# A minibinder against a YbaB/EbfC family protein

The target is a YbaB/EbfC family nucleoid-associated protein from Glycomycetaceae, possibly one domain of it, with this sequence: MSSEMDFKQQFQQQSRQVEEIAKSVEAEVSSDDSAVRVIVGAGGSIKDMELTHRAFQKSGAELGELIVDTLRKAERRVQEEMSSRMSEVFGRTISPDDLGRRPQDD

The starting design is an 89-residue minibinder: QSIPDLLRKAFLEQLKGNPDIDPDAPFDPDEAKIITKILKKVFKELNKKGLGSLSQDEKEEIIKKGVAQIIDALKESRKEKAAEEEEED

Modelled complex:
């Protein structure tokens, strides 16, 4: 009986910790040339984007690809930070695939 | 598809439908500010509605509308720039 109570209490604590992590984790990433800076949060939310004067020196195609690449870098950093924070909560290694994975049919 | 993938797709579709936009021309500072403002509005709407609650189609529609606004703004800016260059002698 005590293990069932411990299980429920641990689950409730872990649920609150997961929610706090999802609210707090974000990554700020700049492109290598500092033309683009972005802030991305948990779940891939894009919280901010800024273009510097170096962005004005690029073609539209170059800037578009740079924005996309910078956002992808930021998403990876958030996933890595989420994995690290979740590993502390669950007491095991959590990979980015675990965080982005939906229930599998297997 | 991630939001960056959806952005790239929407830009390519809009550029394909708007051949008068030269993707190799650089943005001037006013265009860059407008693009930044519109993208921030798109991101704010996605965040407000919640990425976990939105279907893939809903995300794509929001992004597509924002990119269309960007393309419209670029068209207006570049039309005025081209007309100014023709009158400048």
């Amino acid at each position: 009986m005590s293990s069932e109570m411990d299980f429920k209490q641990q689950f409730q604590q872990q649920s609150r910790q997961v929610e706090e992590i999802a609210k707090s984790v974000e990554a700020e990433v700049s492109s290598d040339d500092s033309a683009v800076r972005v802030i991305v949060g948990a779940g891939g939310s894009i919280k901010d984007m800024e273009l510097t004067h170096r962005a004005f020196q690029k073609s539209g195609a170059e800037l578009g690809e740079l924005i996309v690449d910078t956002l992808r870098k930021a998403e990876r950093r958030v996933q890595e930070e989420m994995s690290s924070r979740m590993s502390e909560v669950f007491g095991r290694t959590i990979s980015p695939d675990d965080l982005g994975r939906r229930p599998q049919d297997d | 598809q991630s939001i960056p993938d959806l952005l790239r797709k929407a830009f390519l579709e809009q550029l394909k439908g708007n051949p008068d936009i030269d993707p190799d021309a650089p943005f001037d500072p006013d265009e860059a500010k407008i693009i930044t403002k519109i993208l921030k509005k798109v991101f704010k709407e996605l965040n407000k509605k919640g990425l976990g609650s939105l279907s893939q189609d809903e995300k794509e529609e929001i992004i597509k509308k924002g990119v269309a606004q960007i393309i419209d703004a670029l068209k207006e800016s570049r039309k005025e720039k081209a007309a100014e260059e023709e009158e400048e002698d």

The site spans a target strand around Ile46 and Met49, a loop carrying Phe56, and a helix running from Gly60 past Glu75. The binder lays its helix 1 against that helix, and its helix 2 along the strand and Phe56. The loop connecting the binder's two helices reaches target Gly60 and Ala61.

All structures and outcomes here come from computer prediction, with no laboratory assay behind them. Each design makes a substitution in the parent, meaning the best design so far, and is judged against that parent.

## Helix 2 and the target strand

The first design, F43M, replaces binder Phe43, whose ring rests on target Ile46 and Met49. The predicted verdict on binding is that it worsens. The model cannot place this variant with confidence, so its contacts are unknown. Methionine is also hydrophobic, but a flexible chain probably covers this patch less well than a flat, rigid ring.

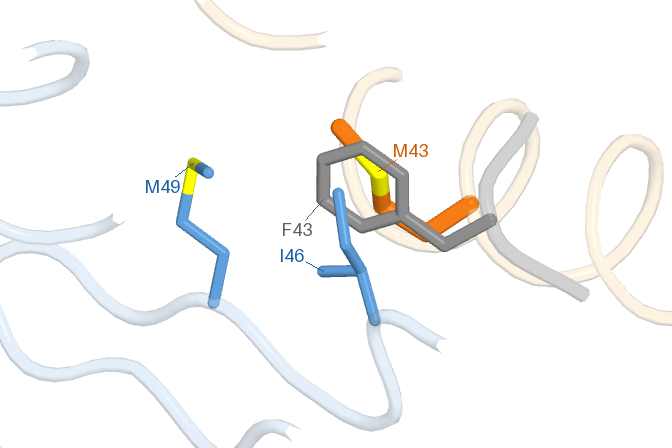
F43M beside target Ile46 and Met49, with the old side chain gray, the new one orange and target residues blue, as in every close-up. Only one of the repeated predictions is pictured each time, with dashes for its possible hydrogen bonds; the text counts only contacts that most of the models share.

L51T changes binder Leu51, a loop residue beyond helix 2 that lies against target Gly44 and Ser45. The variant is predicted to associate less readily than the parent, and its position on the target is uncertain. Small target residues leave their backbone exposed, and leucine may cover it in a way that the shorter threonine cannot.

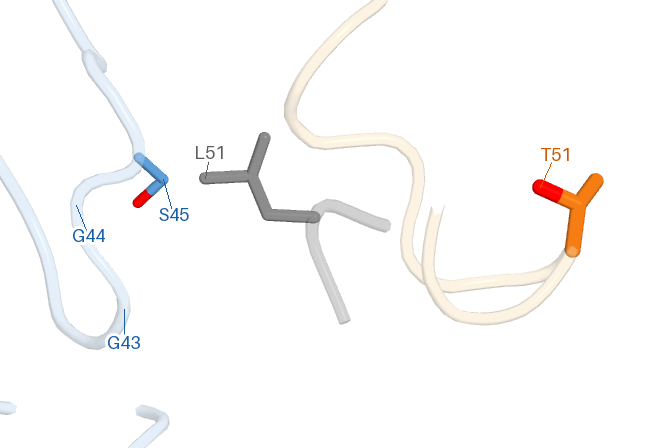
L51T, laid onto the parent's pose, with target Gly43, Gly44 and Ser45.

F43V puts valine in place of the binder ring that meets target Ile46 and Met49. By prediction, this is probably a poorer binder, and no reliable complex emerges. Valine has much less reach than phenylalanine and is less at home in a helix. Together with the methionine result, this suggests that hydrophobicity alone is not enough here.

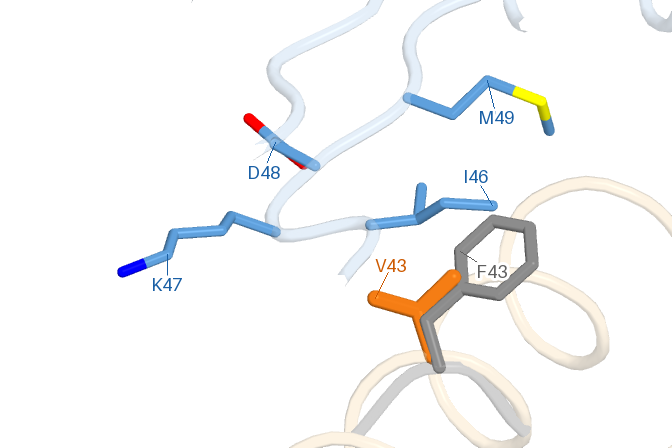
F43V, overlaid on the parent's pose, with target Ile46, Lys47, Asp48 and Met49.

K40A trims binder Lys40, which forms a salt bridge with target Asp48. The computed consequence for complex formation is a loss, and the docking becomes unsettled. Alanine suits a helix well, so the likelier cost is the removal of a long, positive side chain from beside an acidic stretch of the target.

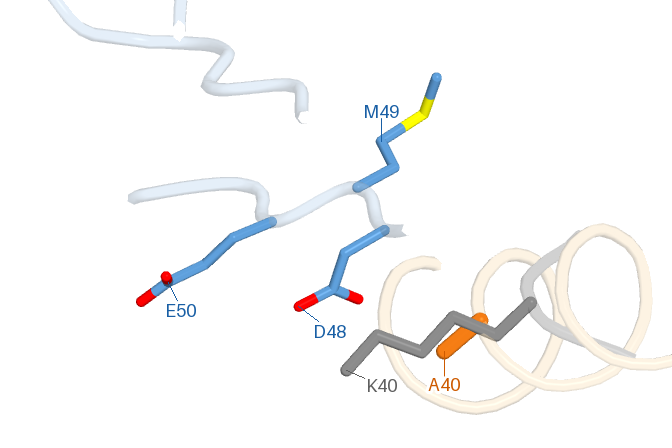
K40A with target Asp48, Met49 and Glu50.

## The start of helix 1 and the strand edge

P4K replaces binder Pro4, which nestles against Leu71, Arg72 and Glu75 on the target helix. Computationally, this design binds far less favorably than the parent, and it has no trustworthy pose. Proline fits the first turn of a helix and offers a compact nonpolar surface. Lysine plausibly gives up both advantages while bringing positive charge close to target Arg72.

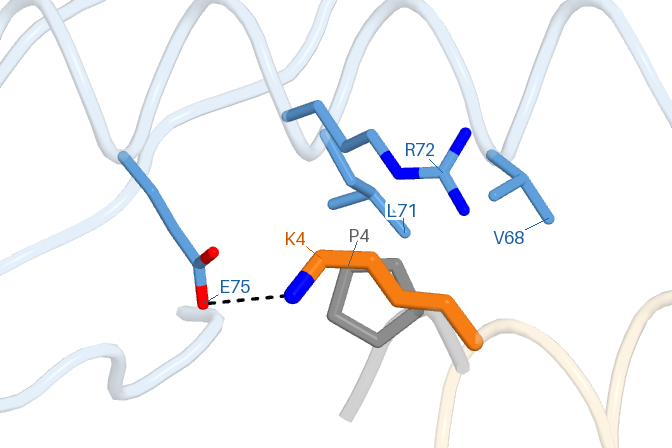
P4K with target Val68, Leu71, Arg72 and Glu75.

K40H tries histidine at the binder lysine that pairs with target Asp48. Checked in silico, it looks like a downgrade, with no well-defined binding mode. Histidine is shorter and mostly uncharged at neutral pH. Like alanine, it probably cannot supply the reach and charge that suit this acidic surface.

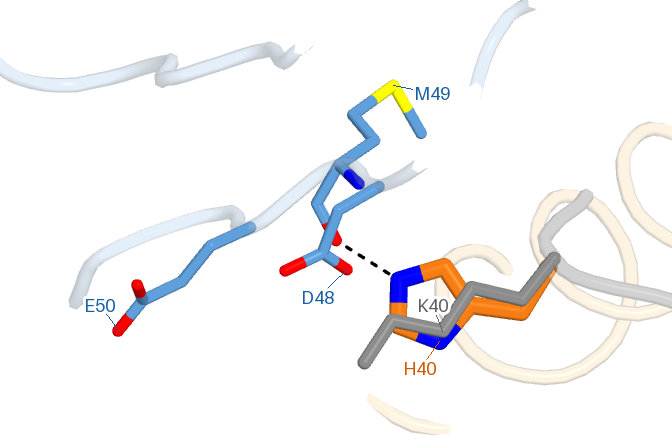
K40H with target Asp48, Met49 and Glu50.

L51A shortens the binder leucine that covers target Gly44 and Ser45. Predicted binding worsens, and the model is unsure where the binder sits. Alanine adds no polar group, so the simplest explanation shared with threonine is that both are too small to keep this edge of the interface covered.

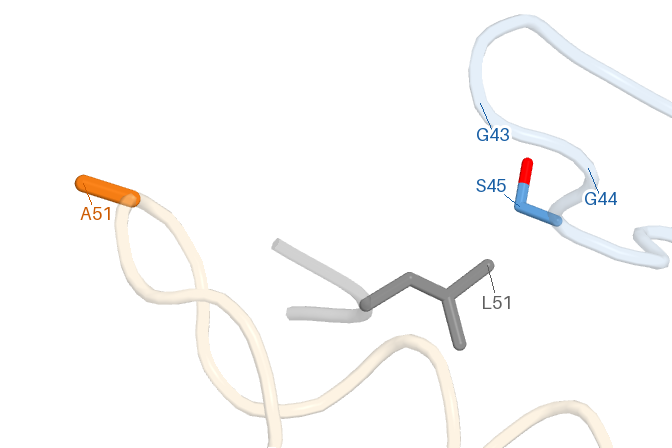
L51A, superposed on the parent's pose, with target Gly43, Gly44 and Ser45.

P4I puts a branched hydrocarbon where the binder's proline meets target Leu71, Arg72 and Glu75. This variant is expected to associate less readily than the parent, and its contacts cannot be read reliably. Since isoleucine is nonpolar and uncharged, charge cannot be the whole story at this position. Proline's shape or its constrained backbone probably matters.

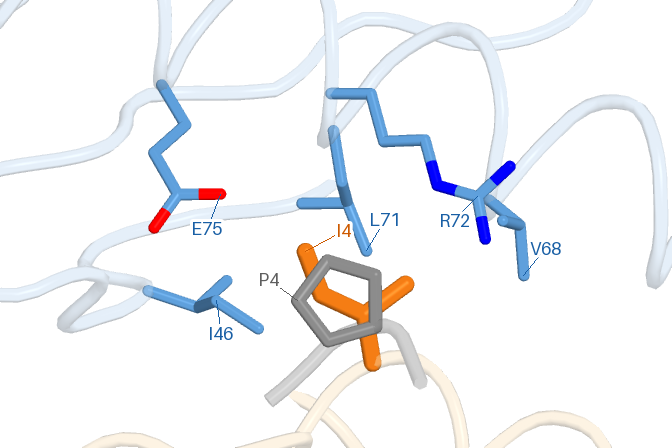
P4I with target Ile46, Val68, Leu71, Arg72 and Glu75.

S2R lengthens binder Ser2, which lies just before helix 1 and only grazes target Glu75. The prediction marks it as probably neutral, so it is not carried forward. Arg2 forms a salt bridge with Glu75 and binder Thr36 picks up target Leu51, but binder Lys40 loses its bridge to target Asp48. These changes may cancel, and exposed ion pairs often add little because water competes for both partners. The result also suggests that Lys40 contributes more than that one bridge.

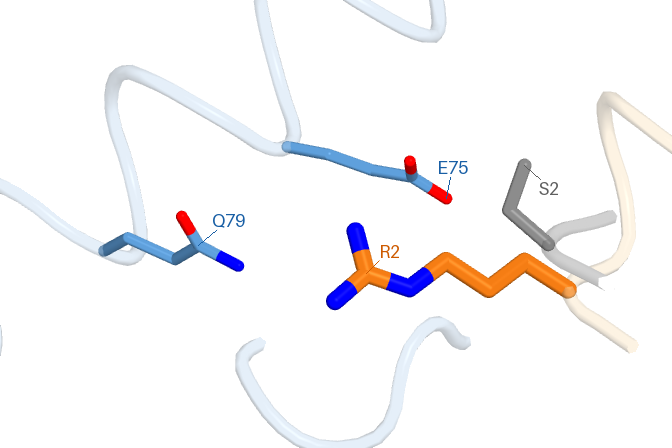
S2R with target Glu75 and Gln79.

N47R replaces binder Asn47, which hydrogen bonds from helix 2 to the backbone of target Ile46. The modelled effect on complex formation is a loss, and the binder has no dependable placement. A short amide is well suited to meeting the edge of a strand. Arginine probably overshoots that spot, and its charge may be unwelcome near target Lys47.

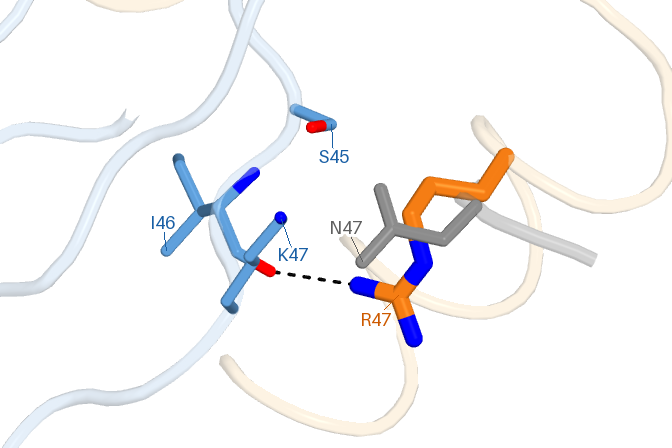
N47R with target Ser45, Ile46 and Lys47.

P4N offers a small polar residue in place of the binder proline that touches target Leu71, Arg72 and Glu75. In the calculation it binds unfavorably compared with the parent, again without a clear pose. Charged, hydrophobic and neutral polar replacements all fall short, which points to proline's compact ring and its shaping of the helix start.

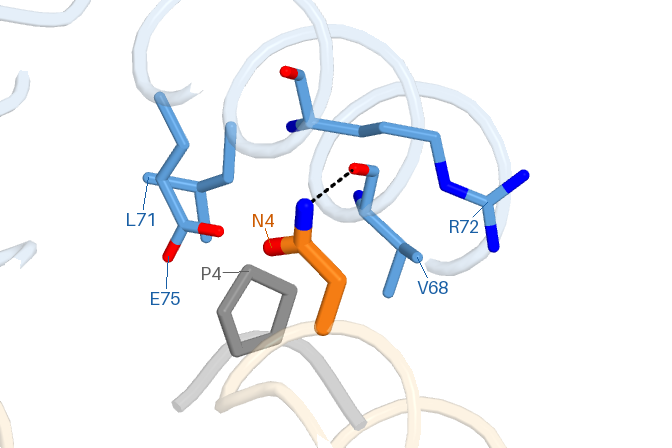
P4N with target Val68, Leu71, Arg72 and Glu75.

## The connecting loop and the face of helix 2

D24Q removes the charge from binder Asp24, a loop residue that brushes target Ser59 and Ala61. In silico it looks like a wash, and the parent stays. Gln24 keeps only a faint contact with Ser59. This side chain probably faces mostly water, where one polar residue serves about as well as another.

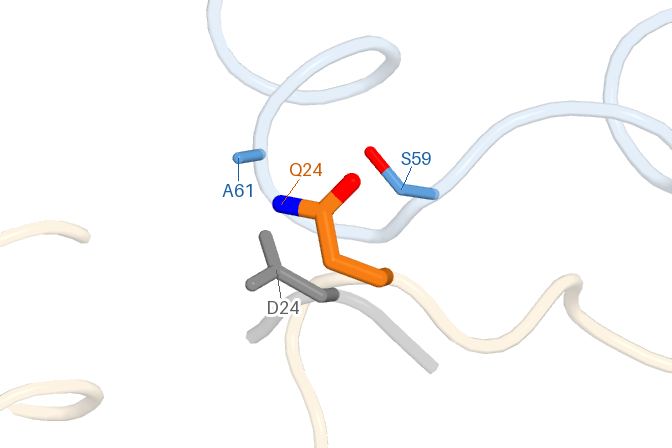
D24Q with target Ser59 and Ala61.

F43Y adds a hydroxyl to the binder ring that sits on target Ile46 and Met49. The computed verdict is weaker binding, and the arrangement of the complex is in doubt. The hydroxyl may crowd the patch or be buried without a partner. With methionine and valine also falling short, the position appears to favor both the shape of phenylalanine and its wholly nonpolar character.

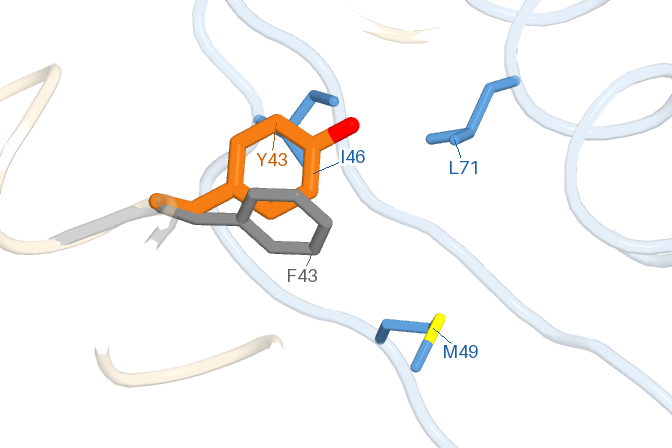
F43Y, placed onto the parent's pose, with target Ile46, Met49 and Leu71.

A25S changes binder Ala25, whose backbone hydrogen bonds to the backbone of target Gly60. The variant is predicted to associate about as readily as the parent and is not adopted. Ser25 makes only glancing contact with target Ser59 and Gly60, and the hydrogen bond is no longer seen. That bond therefore seems to carry little weight.

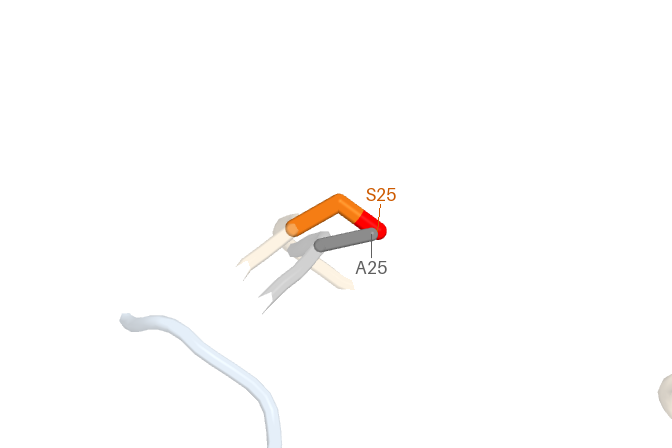
A25S, with no target residue close enough to be drawn.

P29L replaces binder Pro29, which rests on target Phe56 at the start of helix 2. The model rates it a probably weaker binder and finds no convincing pose. Proline rings stack well on aromatic side chains and favor the opening turn of a helix. Leucine keeps the nonpolar character but may lose both benefits.

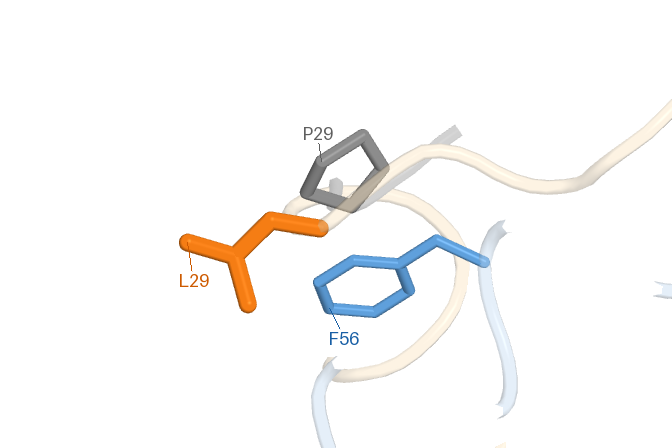
P29L with target Phe56.

L39W enlarges binder Leu39, which touches target Met49 from the middle of helix 2. The predicted result for complex formation is a loss, with the binder's position left unresolved. Leucine probably fills the available space already, so a rigid indole may push the partners apart or disturb the binder's own core.

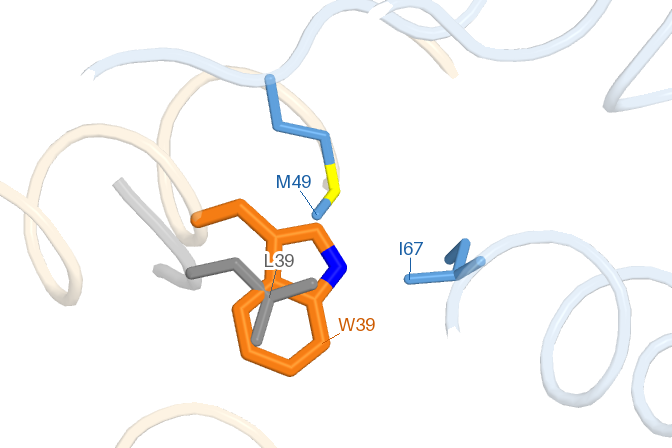
L39W with target Met49 and Ile67.

## Around the start of the target helix

F11W enlarges binder Phe11, a helix 1 residue with no consistent target contact. Computationally, this design binds more favorably than the parent, and it becomes the new parent. Trp11 hydrogen bonds to the backbone of target Gly60 and lies against Gly64, while binder Pro26 gains contact with target Gln57. Glycines leave an open patch on a helix, which a broad ring can cover. The indole also has an NH donor that phenylalanine lacks, so reach and hydrogen bonding probably both help.

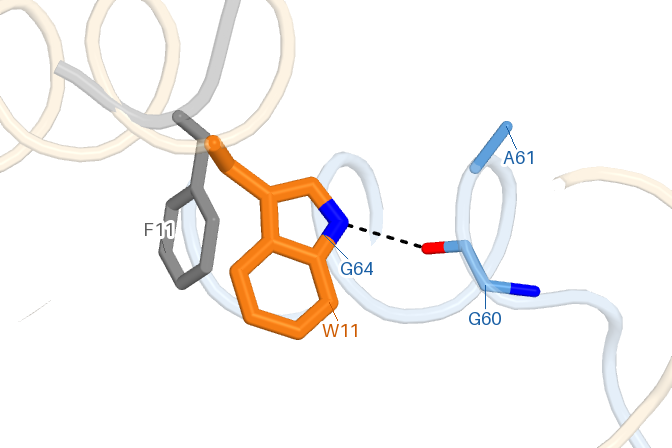
F11W with target Gly60, Ala61 and Gly64.

A32Y, made on the parent carrying Trp11, replaces binder Ala32, whose methyl group touches target Phe56. Checked in silico, it looks like a large upgrade, and it is kept. Tyr32 fits against target Leu51, Ala55, Phe56 and Leu63 and hydrogen bonds to the backbone of Gln57 and Lys58. It appears to fill a hydrophobic hollow that alanine leaves vacant, with polar partners waiting for its hydroxyl.

Other contacts shift too. Binder Leu7 now meets target Val68, binder Trp11 and Leu15 press on target Gly60, and the backbone bond from binder Ala25 to Gly60 disappears. The substitution may therefore also seat helix 1 more closely.

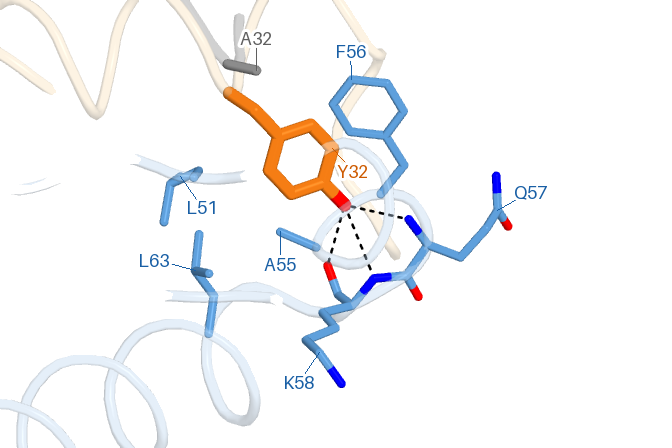
A32Y with target Leu51, Ala55, Phe56, Gln57, Lys58 and Leu63.

## What this target wants from a binder

The best design is F11W+A32Y, which has a confidently modelled interface and is predicted to bind far better than the start. Its sequence is: QSIPDLLRKAWLEQLKGNPDIDPDAPFDPDEYKIITKILKKVFKELNKKGLGSLSQDEKEEIIKKGVAQIIDALKESRKEKAAEEEEED

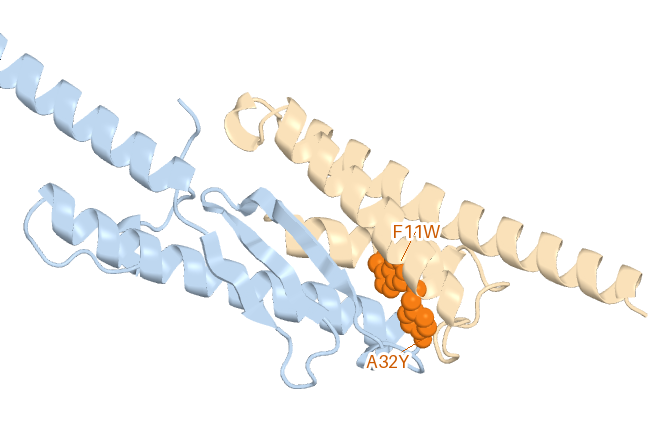
The whole final complex, with the target pale blue, the binder pale orange and the side chains that differ from the start as orange spheres.

The predictions favor large aromatic residues where the target offers both room and a backbone partner. Tyrosine at binder position 32 gives the largest gain, in the hollow lined by target Leu51, Ala55, Phe56 and Leu63, though it is tested only alongside Trp11. Tryptophan at position 11 suits the open surface at target Gly60 and Gly64. Bulk is no general remedy, since tryptophan at position 39 and tyrosine at position 43 both lower predicted binding.

Along the target strand, the predictions favor keeping binder Phe43 on Ile46 and Met49, binder Leu39 on Met49, and binder Leu51 over Gly44 and Ser45. The polar positions there call for a short amide at binder position 47, facing the Ile46 backbone, and a long positive side chain at position 40, facing target Asp48 and Glu50. Binder Pro4 and Pro29 are preferred where the helices begin, against target Leu71 and Arg72 and against target Phe56, respectively. Binder Asp5 and Arg8 also form salt bridges to the target helix, but their importance is untested.

The polar substitutions at binder positions 2, 24 and 25 make little predicted difference, even when one adds a salt bridge. The changes to avoid are replacing the two interface prolines, shrinking or reshaping the established hydrophobic contacts, removing the charge at position 40, and putting a long charged residue at position 47.